# Substitutions in a helical minibinder against a cupin domain

The target is a Saccharomycetales (S)-ureidoglycine aminohydrolase cupin domain-containing protein: MPLLYKPAAEGKDVKPAQIPSPGNNSFLEDTFTSDAPKDKQISCGFYRQEKGEPLVYTYDCDEMKIIVEVSGEFTLTDETGKKVSAKPGDVFYFSKGTTITFESTDYALAFFTGLRPNGAA

The starting binder has 84 residues: SIREQIEQVQGLMERVENSIDYLREAGKRLSRELRDAKERGGSEAEIQQIKKMITRAMRQRSQLKEALDALEERLRALERELAS

This is the structural model for those sequences.
């Protein structure tokens, strides 16, 4: 099978589609989904959070995320109140069942890979 | 402290409840938008985007409801611990 590839101009630099959020300020889009049965697929893509109401999100799968860009401050707060002020290059692991509050004072962009089918985030 | 943990859990529960309510209302609005788009002969791309947003809203709401149940359980345990 040939290598599949998405240049930055067509991936990272394209604003992801809006997802429902209280502030209308959360964006997420898959770039690739692996060719496998639905219960074994991984999907990767970009998540952007802008200034405004935080996004409260509960994972129904395992996901890993690397932070690509941060303008201002971008924080992730878990169920225990642990809060991380994220920087480009930081890597996060979210296990199934985890609830995270994502909040930005300007914007942040992350790349994720999650154990889920296309569009299931 | 136990009191601090209770306050934190209560704050998170409120944010989760607000998000659940928002997603329920967003789902109703998106369903009306989907019907309207189909009636006026909207593009396939427009219709598929609305369907995707409905699916995301439903999934997010379902996950948040499960999270709320777990938080309620945790709050009750913390309250018992404080009272003992």
């Amino acid at each position: 099978m040939p290598l599949l590839y998405k240049p930055a101009a067509e991936g990272k630099d394209v604003k992801p589609a809006q997802i429902p959020s209280p502030g209308n300020n959360s964006f997420l889009e898959d770039t690739f989904t692996s060719d496998a049965p639905k219960d074994k697929q991984i999907s990767c893509g970009f998540y952007r959070q802008e200034k405004g109401e935080p996004l409260v999100y509960t994972y129904d799968c395992d996901e890993m995320k690397i932070i690509v860009e941060v303008s201002g401050e971008f924080t992730l707060t878990d169920e225990t109140g642990k809060k991380v002020s994220a920087k480009p290059g930081d890597v996060f692991y979210f296990s199934k069942g985890t609830t995270i509050t994502f909040e930005s004072t300007d914007y942040a962009l992350a790349f994720f890979t999650g154990l889920r089918p296309n569009g299931a985030a | 402290s136990i009191r601090e943990q209770i306050e934190q859990v209560q704050g998170l529960m409120e944010r989760v409840e607000n998000s659940i309510d928002y997603l329920r209302e967003a789902g109703k609005r998106l369903s009306r938008e989907l019907r309207d788009a189909k009636e006026r002969g909207g593009s396939e791309a427009e219709i598929q985007q609305i369907k995707k947003m409905i699916t995301r809203a439903m999934r997010q709401r379902s996950q948040l409801k499960e999270a709320l149940d777990a938080l309620e359980e945790r709050l009750r345990a913390l309250e018992r611990e404080l009272a003992s």

Two binder helices lie across a site made of strands and loops. Binder Y22, M53, R56 and A57 gather around the target's I19–P22 loop, while binder Q60, Q63, L64 and A67 follow the target's V56–D60 stretch. Binder L12 and R74 meet target E79, and binder R56 and R59 reach the target's tail, G119–A121.

All structures and changes in binding described here are computed predictions, unconfirmed by measurement.

## Trial 1

Q: Is predicted binding lower or higher after Q8→F?

A: Higher. On the binder's first helix, Q8 only grazes target T80 and G81, whereas phenylalanine rests against both and against T77 and E79. Its broad ring probably buries more of this turn. Q8→F enters the running best.

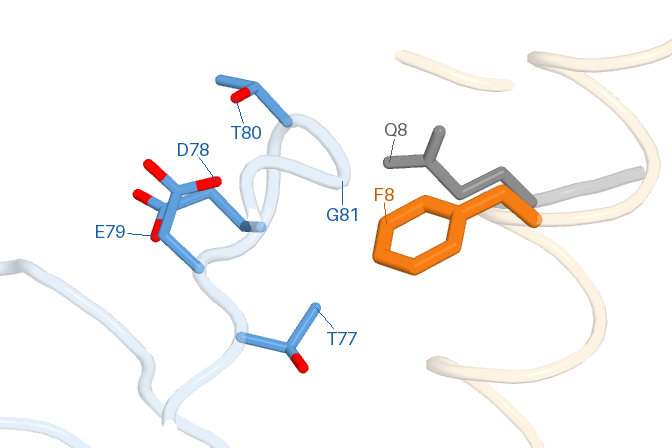
Q8→F beside target T77–G81, with the old side chain gray, the new one orange and target residues blue. In every panel, a dashed line is a polar contact in that particular model; some don't hold up in repeat predictions, and the text doesn't count them.

## Trial 2

Q: Would the binder be expected to bind better or worse after F8→N and L64→Y?

A: Far worse. Before, F8 covers the target's T77–G81 turn and L64, on the second helix, touches target V56. The variant cannot be placed reliably, so there are no new contacts to interpret. Tyrosine may be too bulky, but this trial cannot apportion blame. Neither substitution is kept.

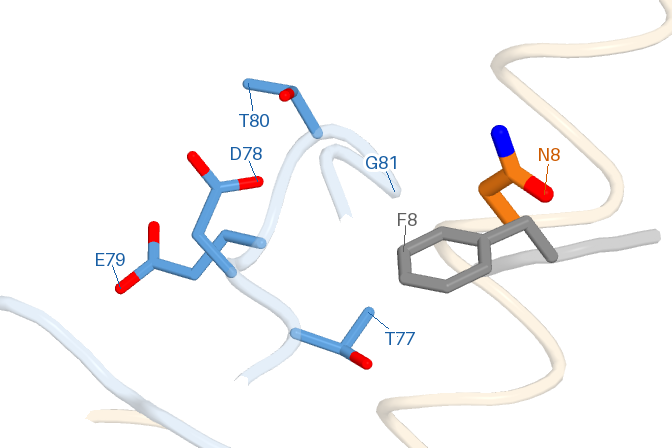
F8→N beside target T77–G81.

## Trial 3

Q: Which prediction fits R56→K: stronger binder, weaker binder or no change?

A: Essentially no change. Both side chains reach from the second helix to lie against target I19 and P20. Lysine also hydrogen-bonds to the target backbone at G119 and A121, but such bonds may do little more than replace bonds to water. R56 stays.

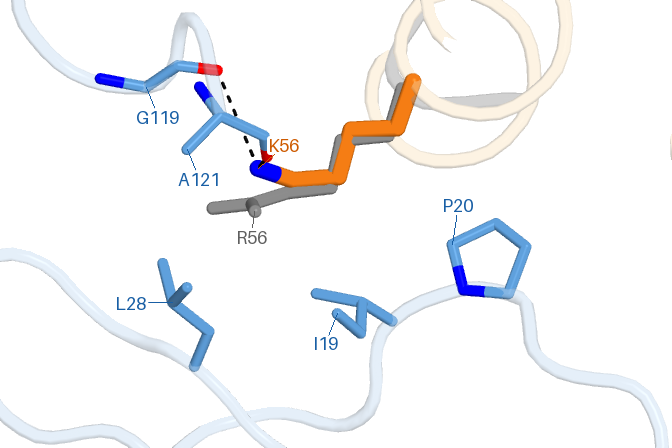
R56→K among target I19, P20, G119 and A121.

## Trial 4

Q: Is R74→N predicted to hold the target more firmly than the running best does?

A: No, about as firmly. R74, late in the second helix, hydrogen-bonds to the backbone of target E79. The shorter asparagine makes no lasting contact, suggesting that this bond is dispensable. The running best keeps R74.

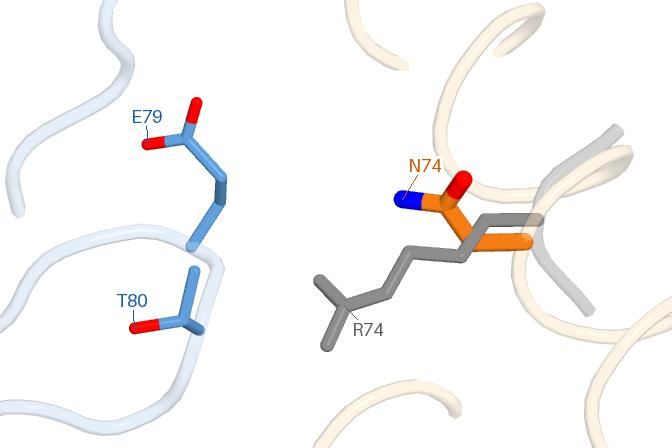
R74→N near target E79 and T80.

## Trial 5

Q: Does pairing S19→K with R74→N sacrifice predicted binding strength?

A: Yes, a great deal. Since R74→N alone is neutral, suspicion falls on S19→K in the first helix. Serine skims target P22 and V56; lysine presses on V56 and bonds to its backbone. Meanwhile, binder L64 loses target V56, and binder Y22 loses its hydrogen bond to target N24. The long side chain plausibly crowds its neighbours. The pair is dropped.

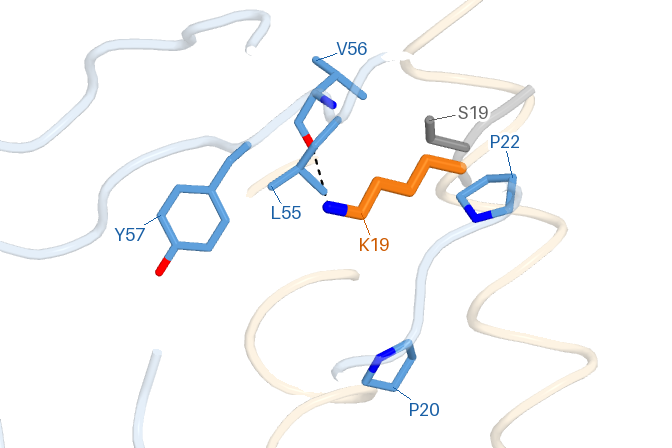
S19→K between target P20, P22 and L55–Y57.

## Trial 6

Q: Could R15→M with S19→T boost affinity?

A: No, predicted binding stays level. On the first helix, methionine lies against target P54 and V56 just as arginine does, suggesting that length matters more than charge there. Threonine, still small, keeps serine's light touch on target P22 and V56. Neither is carried forward.

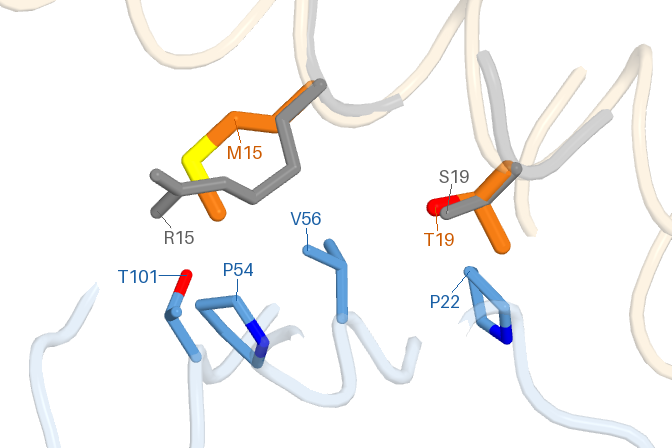
R15→M and S19→T near target P22, P54, V56 and T101.

## Trial 7

Q: Does R15→H make computed binding lower or higher?

A: Lower. Arginine's packing against target P54 and V56 dwindles to a glancing contact with V56. The shorter, stiffer histidine apparently cannot follow a surface that arginine and methionine both reach. R15 stays.

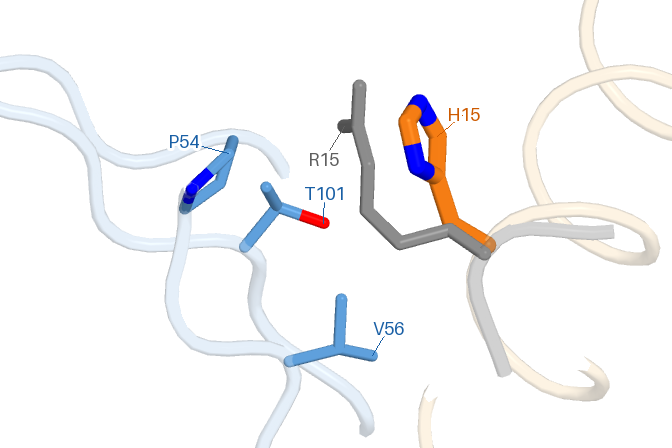
R15→H facing target P54, V56 and T101.

## Trial 8

Q: Would the binder bind better or worse after Q63→L and L64→Q?

A: Better, by prediction. L63 keeps glutamine's contacts with target T58 and D60, and its nonpolar tip may suit the threonine methyl group. Q64 trades packing against target V56 for a hydrogen bond to its backbone, a natural partner for an amide.

Elsewhere, binder S19 settles onto target V56 as binder R15 eases off it. Binder Y22 loses its bond to target N24, and binder R59 its packing against target A120. Either substitution could account for the gain, and both join the running best.

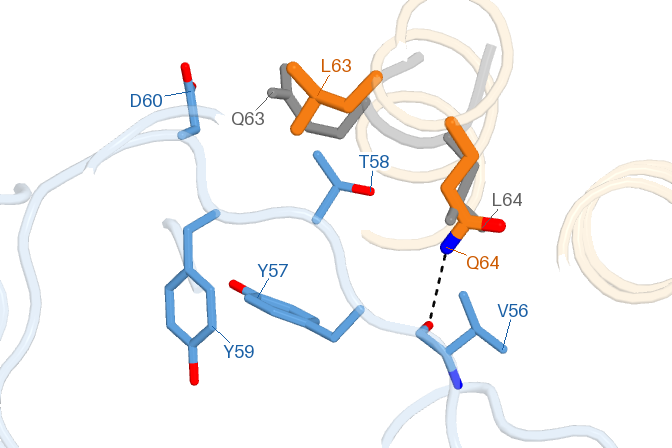
Q63→L and L64→Q along target V56–D60.

## Trial 9

Q: Where does R59→N fall in the predictions: stronger binder, weaker binder or no change?

A: No real change. Asparagine gives up the second helix's salt bridge to target D60 and finds no steady partner. Binder Q49 gains a hydrogen bond to the backbone of target Q18, which may compensate. R59 remains.

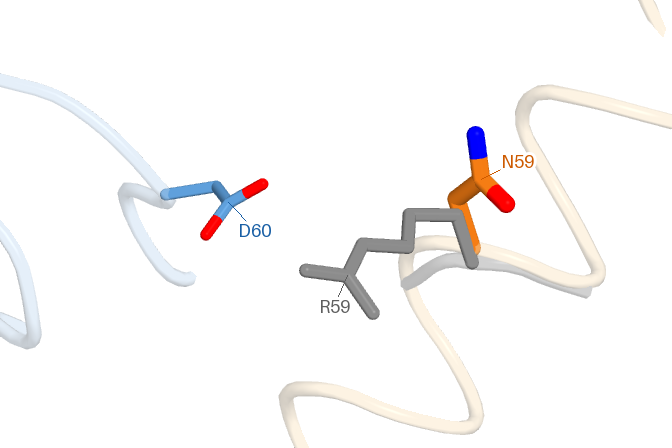
R59→N opposite target D60.

## Trial 10

Q: Do F8→L and L12→I leave the target more firmly bound?

A: No, the modelled hold is about as firm. Isoleucine preserves L12's contact with target E79, but L8 loses the ring's contacts around target T77–G81. Given trial 1, the contacts do not explain why this costs so little. Neither is adopted.

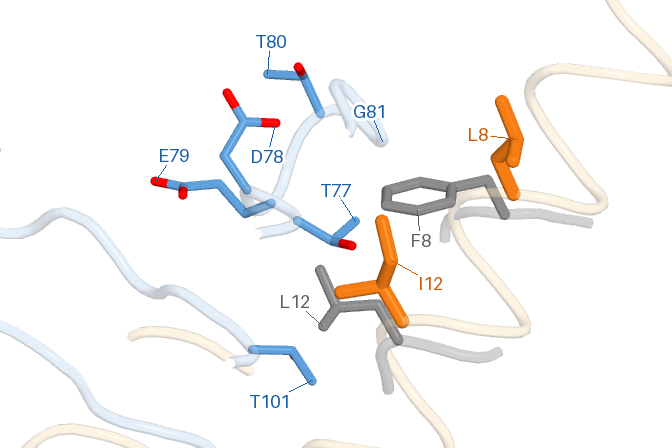
F8→L and L12→I near target T77–G81 and T101.

## Trial 11

Q: Do R15→L and L63→K sacrifice binding strength?

A: Yes, predicted strength falls. Like arginine, L15 only brushes target V56 and T101, and K63 retains leucine's contacts with target T58 and D60. Binder R59 gains contact with target A120, while binder M53 loses target I19. Partly burying lysine's charge may be costly even beside an aspartate, but neither substitution is isolated. Both are dropped.

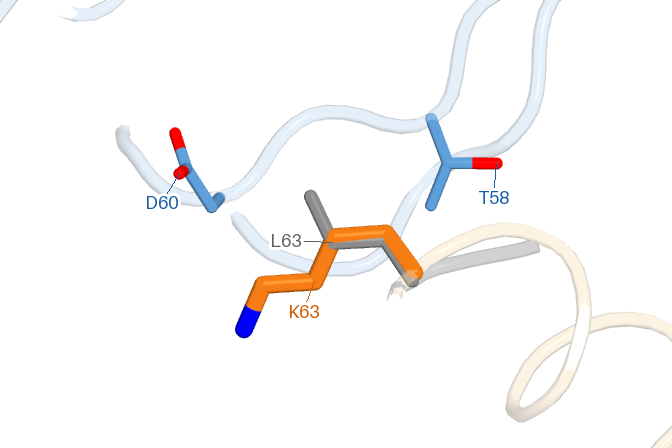
L63→K against target T58 and D60.

## Trial 12

Q: Could A67→S raise predicted affinity?

A: No, it likely stays level. This second-helix alanine sits at the fringe of target T58 and T99. Serine adds a hydrogen bond to T99, perhaps repaying only the cost of removing water from its hydroxyl. A67 stays.

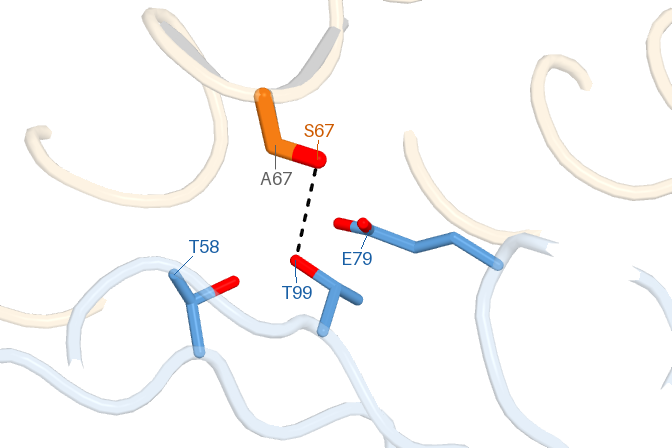
A67→S near target T58, E79 and T99.

## Trial 13

Q: Is modelled binding lower or higher after R15→N and S19→F?

A: Much lower. Position 15 goes from grazing target V56 and T101 to grazing V56 alone. F19 leaves serine's place on target V56 for target P20–P22. Binder R59 and Q64 gain hydrogen bonds, but binder A57 and R74 lose target P20 and E79, respectively. Crowding at position 19 would fit trials 5 and 6, though N15 may contribute. Neither is kept.

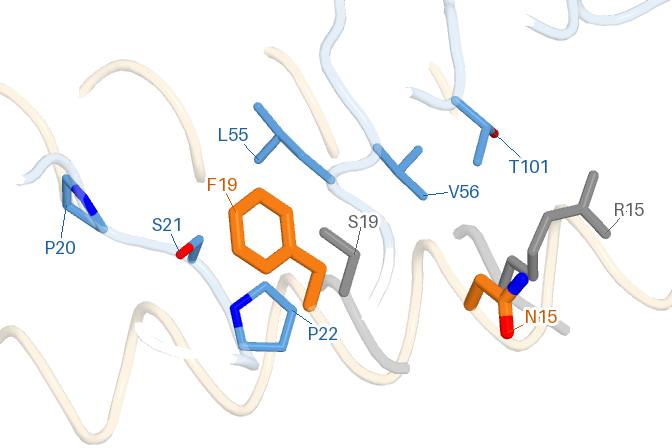
S19→F and R15→N near target P20–P22, L55, V56 and T101.

## Trial 14

Q: Should we expect better or worse binding after M53→N and R59→K?

A: Better. On the second helix, M53 leans on target I19 and P20; asparagine keeps P20 and hydrogen-bonds to the backbone of target Q18. K59 preserves the salt bridge to target D60, packs against that residue and bonds to the backbone of target A120. Binder A57 loses target P20. Satisfying exposed loop backbone may explain the gain, though the credit cannot be divided. Both enter the running best.

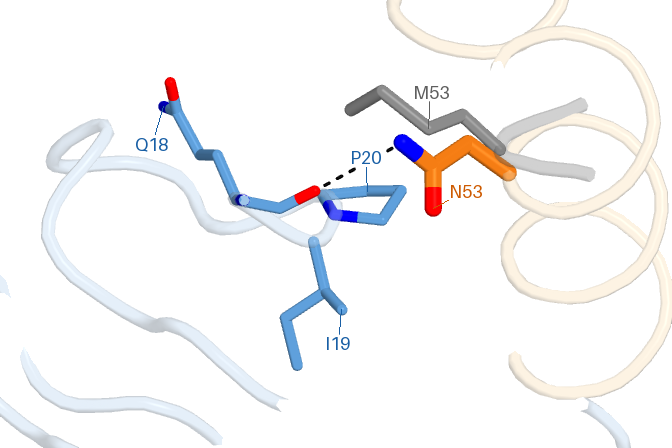
M53→N beside target Q18–P20.

## Trial 15

Q: Is F8→N with K52→S predicted to give a stronger binder, a weaker binder or no change?

A: Roughly no change. N8 covers less than the ring does, but touches target T80 and G81 and bonds to the T80 backbone, possibly compensating. On the second helix, S52 gives up lysine's contact with target G119. Binder R56 also stops packing against target A121, and binder R74 releases target E79. The tolerance of N8 here hints that L64→Y drives the loss in trial 2, although the backgrounds differ. The running best stands.

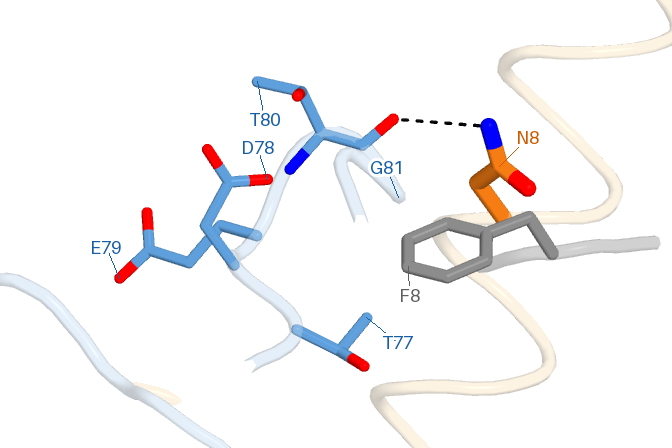
F8→N at the target's T77–G81 turn.

## Trial 16

Q: Does R56→M tighten the predicted grip on the target?

A: No, it is about as tight. Methionine still touches target I19 and A121, but lacks arginine's contact with P20 and its bond to the A121 backbone. A long side chain seems sufficient without positive charge. R56 is retained.

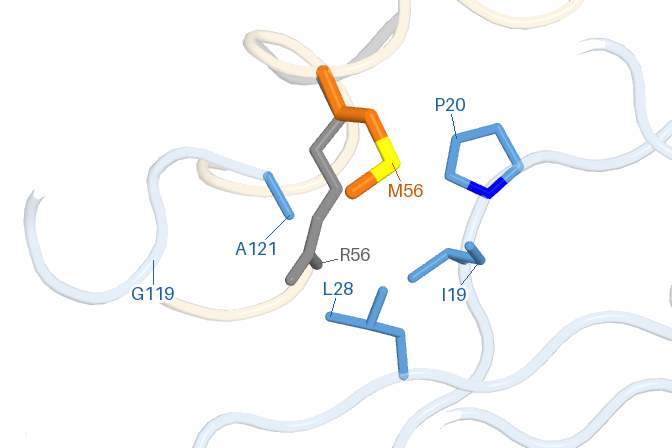
R56→M among target I19, P20, G119 and A121.

## Trial 17

Q: Does A67→V cost binding strength?

A: No, computed strength is preserved. Alanine scarcely reaches target T58 and T99, while valine sits against T58. With serine also neutral, this position appears tolerant of small side chains. A67 stays.

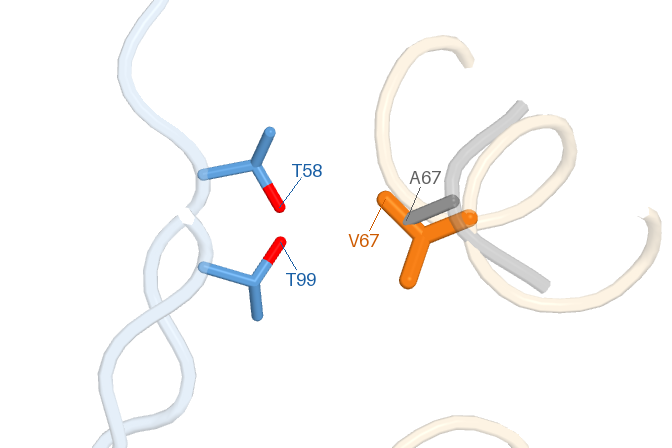
A67→V beside target T58 and T99.

## Trial 18

Q: Could F8→H with R56→D boost affinity?

A: No, the pair is predicted to reduce it. H8 touches target G81 and bonds to its backbone, but loses phenylalanine's wider coverage. D56 gives up arginine's hold on target I19, P20 and A121, merely skimming G119 and A121. Aspartate is short and may be repelled by the target's terminal carboxylate. Position 8's tolerance elsewhere makes D56 the likelier cause, without proving it. Neither is kept.

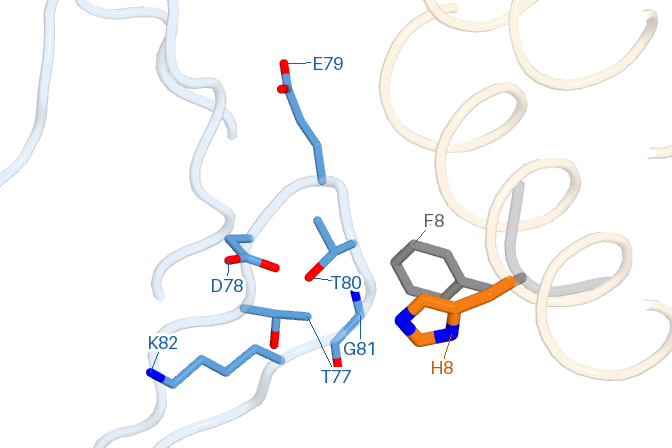
F8→H beside target T77–K82.

## The final design

The overall best carries Q8→F, M53→N, R59→K, Q63→L and L64→Q, and is predicted to bind far better than the start.

Its sequence is: SIREQIEFVQGLMERVENSIDYLREAGKRLSRELRDAKERGGSEAEIQQIKKNITRAMKQRSLQKEALDALEERLRALERELAS

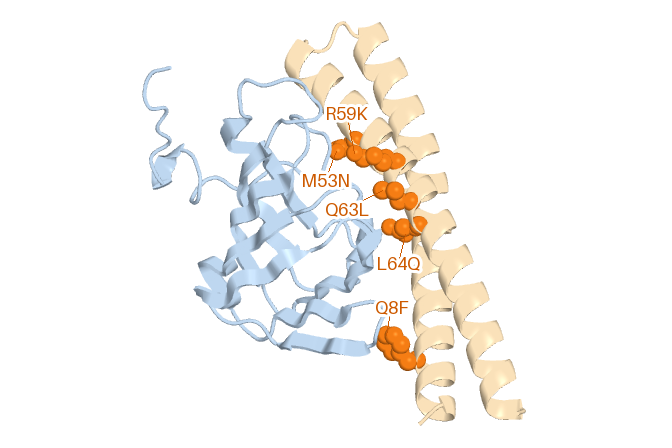
The final complex, with the target pale blue, the binder pale orange and side chains that differ from the start as orange spheres.

## What this target wants

Along the target's V56–D60 stretch, the predictions favor nonpolar packing mixed with backbone hydrogen bonds: binder L63 paired with Q64, alongside binder Q60 against target Y57 and T58. At the loops, they favor binder N53 paired with K59, reaching the target backbone at Q18 and A120 and the charge of target D60. Binder Y22 covers target P20–P22, though neither it nor binder Q60 is varied.

At binder position 8, phenylalanine is favored over glutamine, while leucine and asparagine are each tolerated in a paired substitution. Position 19 appears to need a small residue, and position 56 a long one such as arginine, lysine or methionine. Position 15 suits a long, flexible side chain when it reaches target P54 and V56. Positions 67 and 74 are indifferent to the substitutions tried.

The predictions argue against bulk at binder position 19 and histidine at 15. Less certainly, since each comes with another substitution, they disfavor aspartate at 56, lysine at 63 and tyrosine at 64.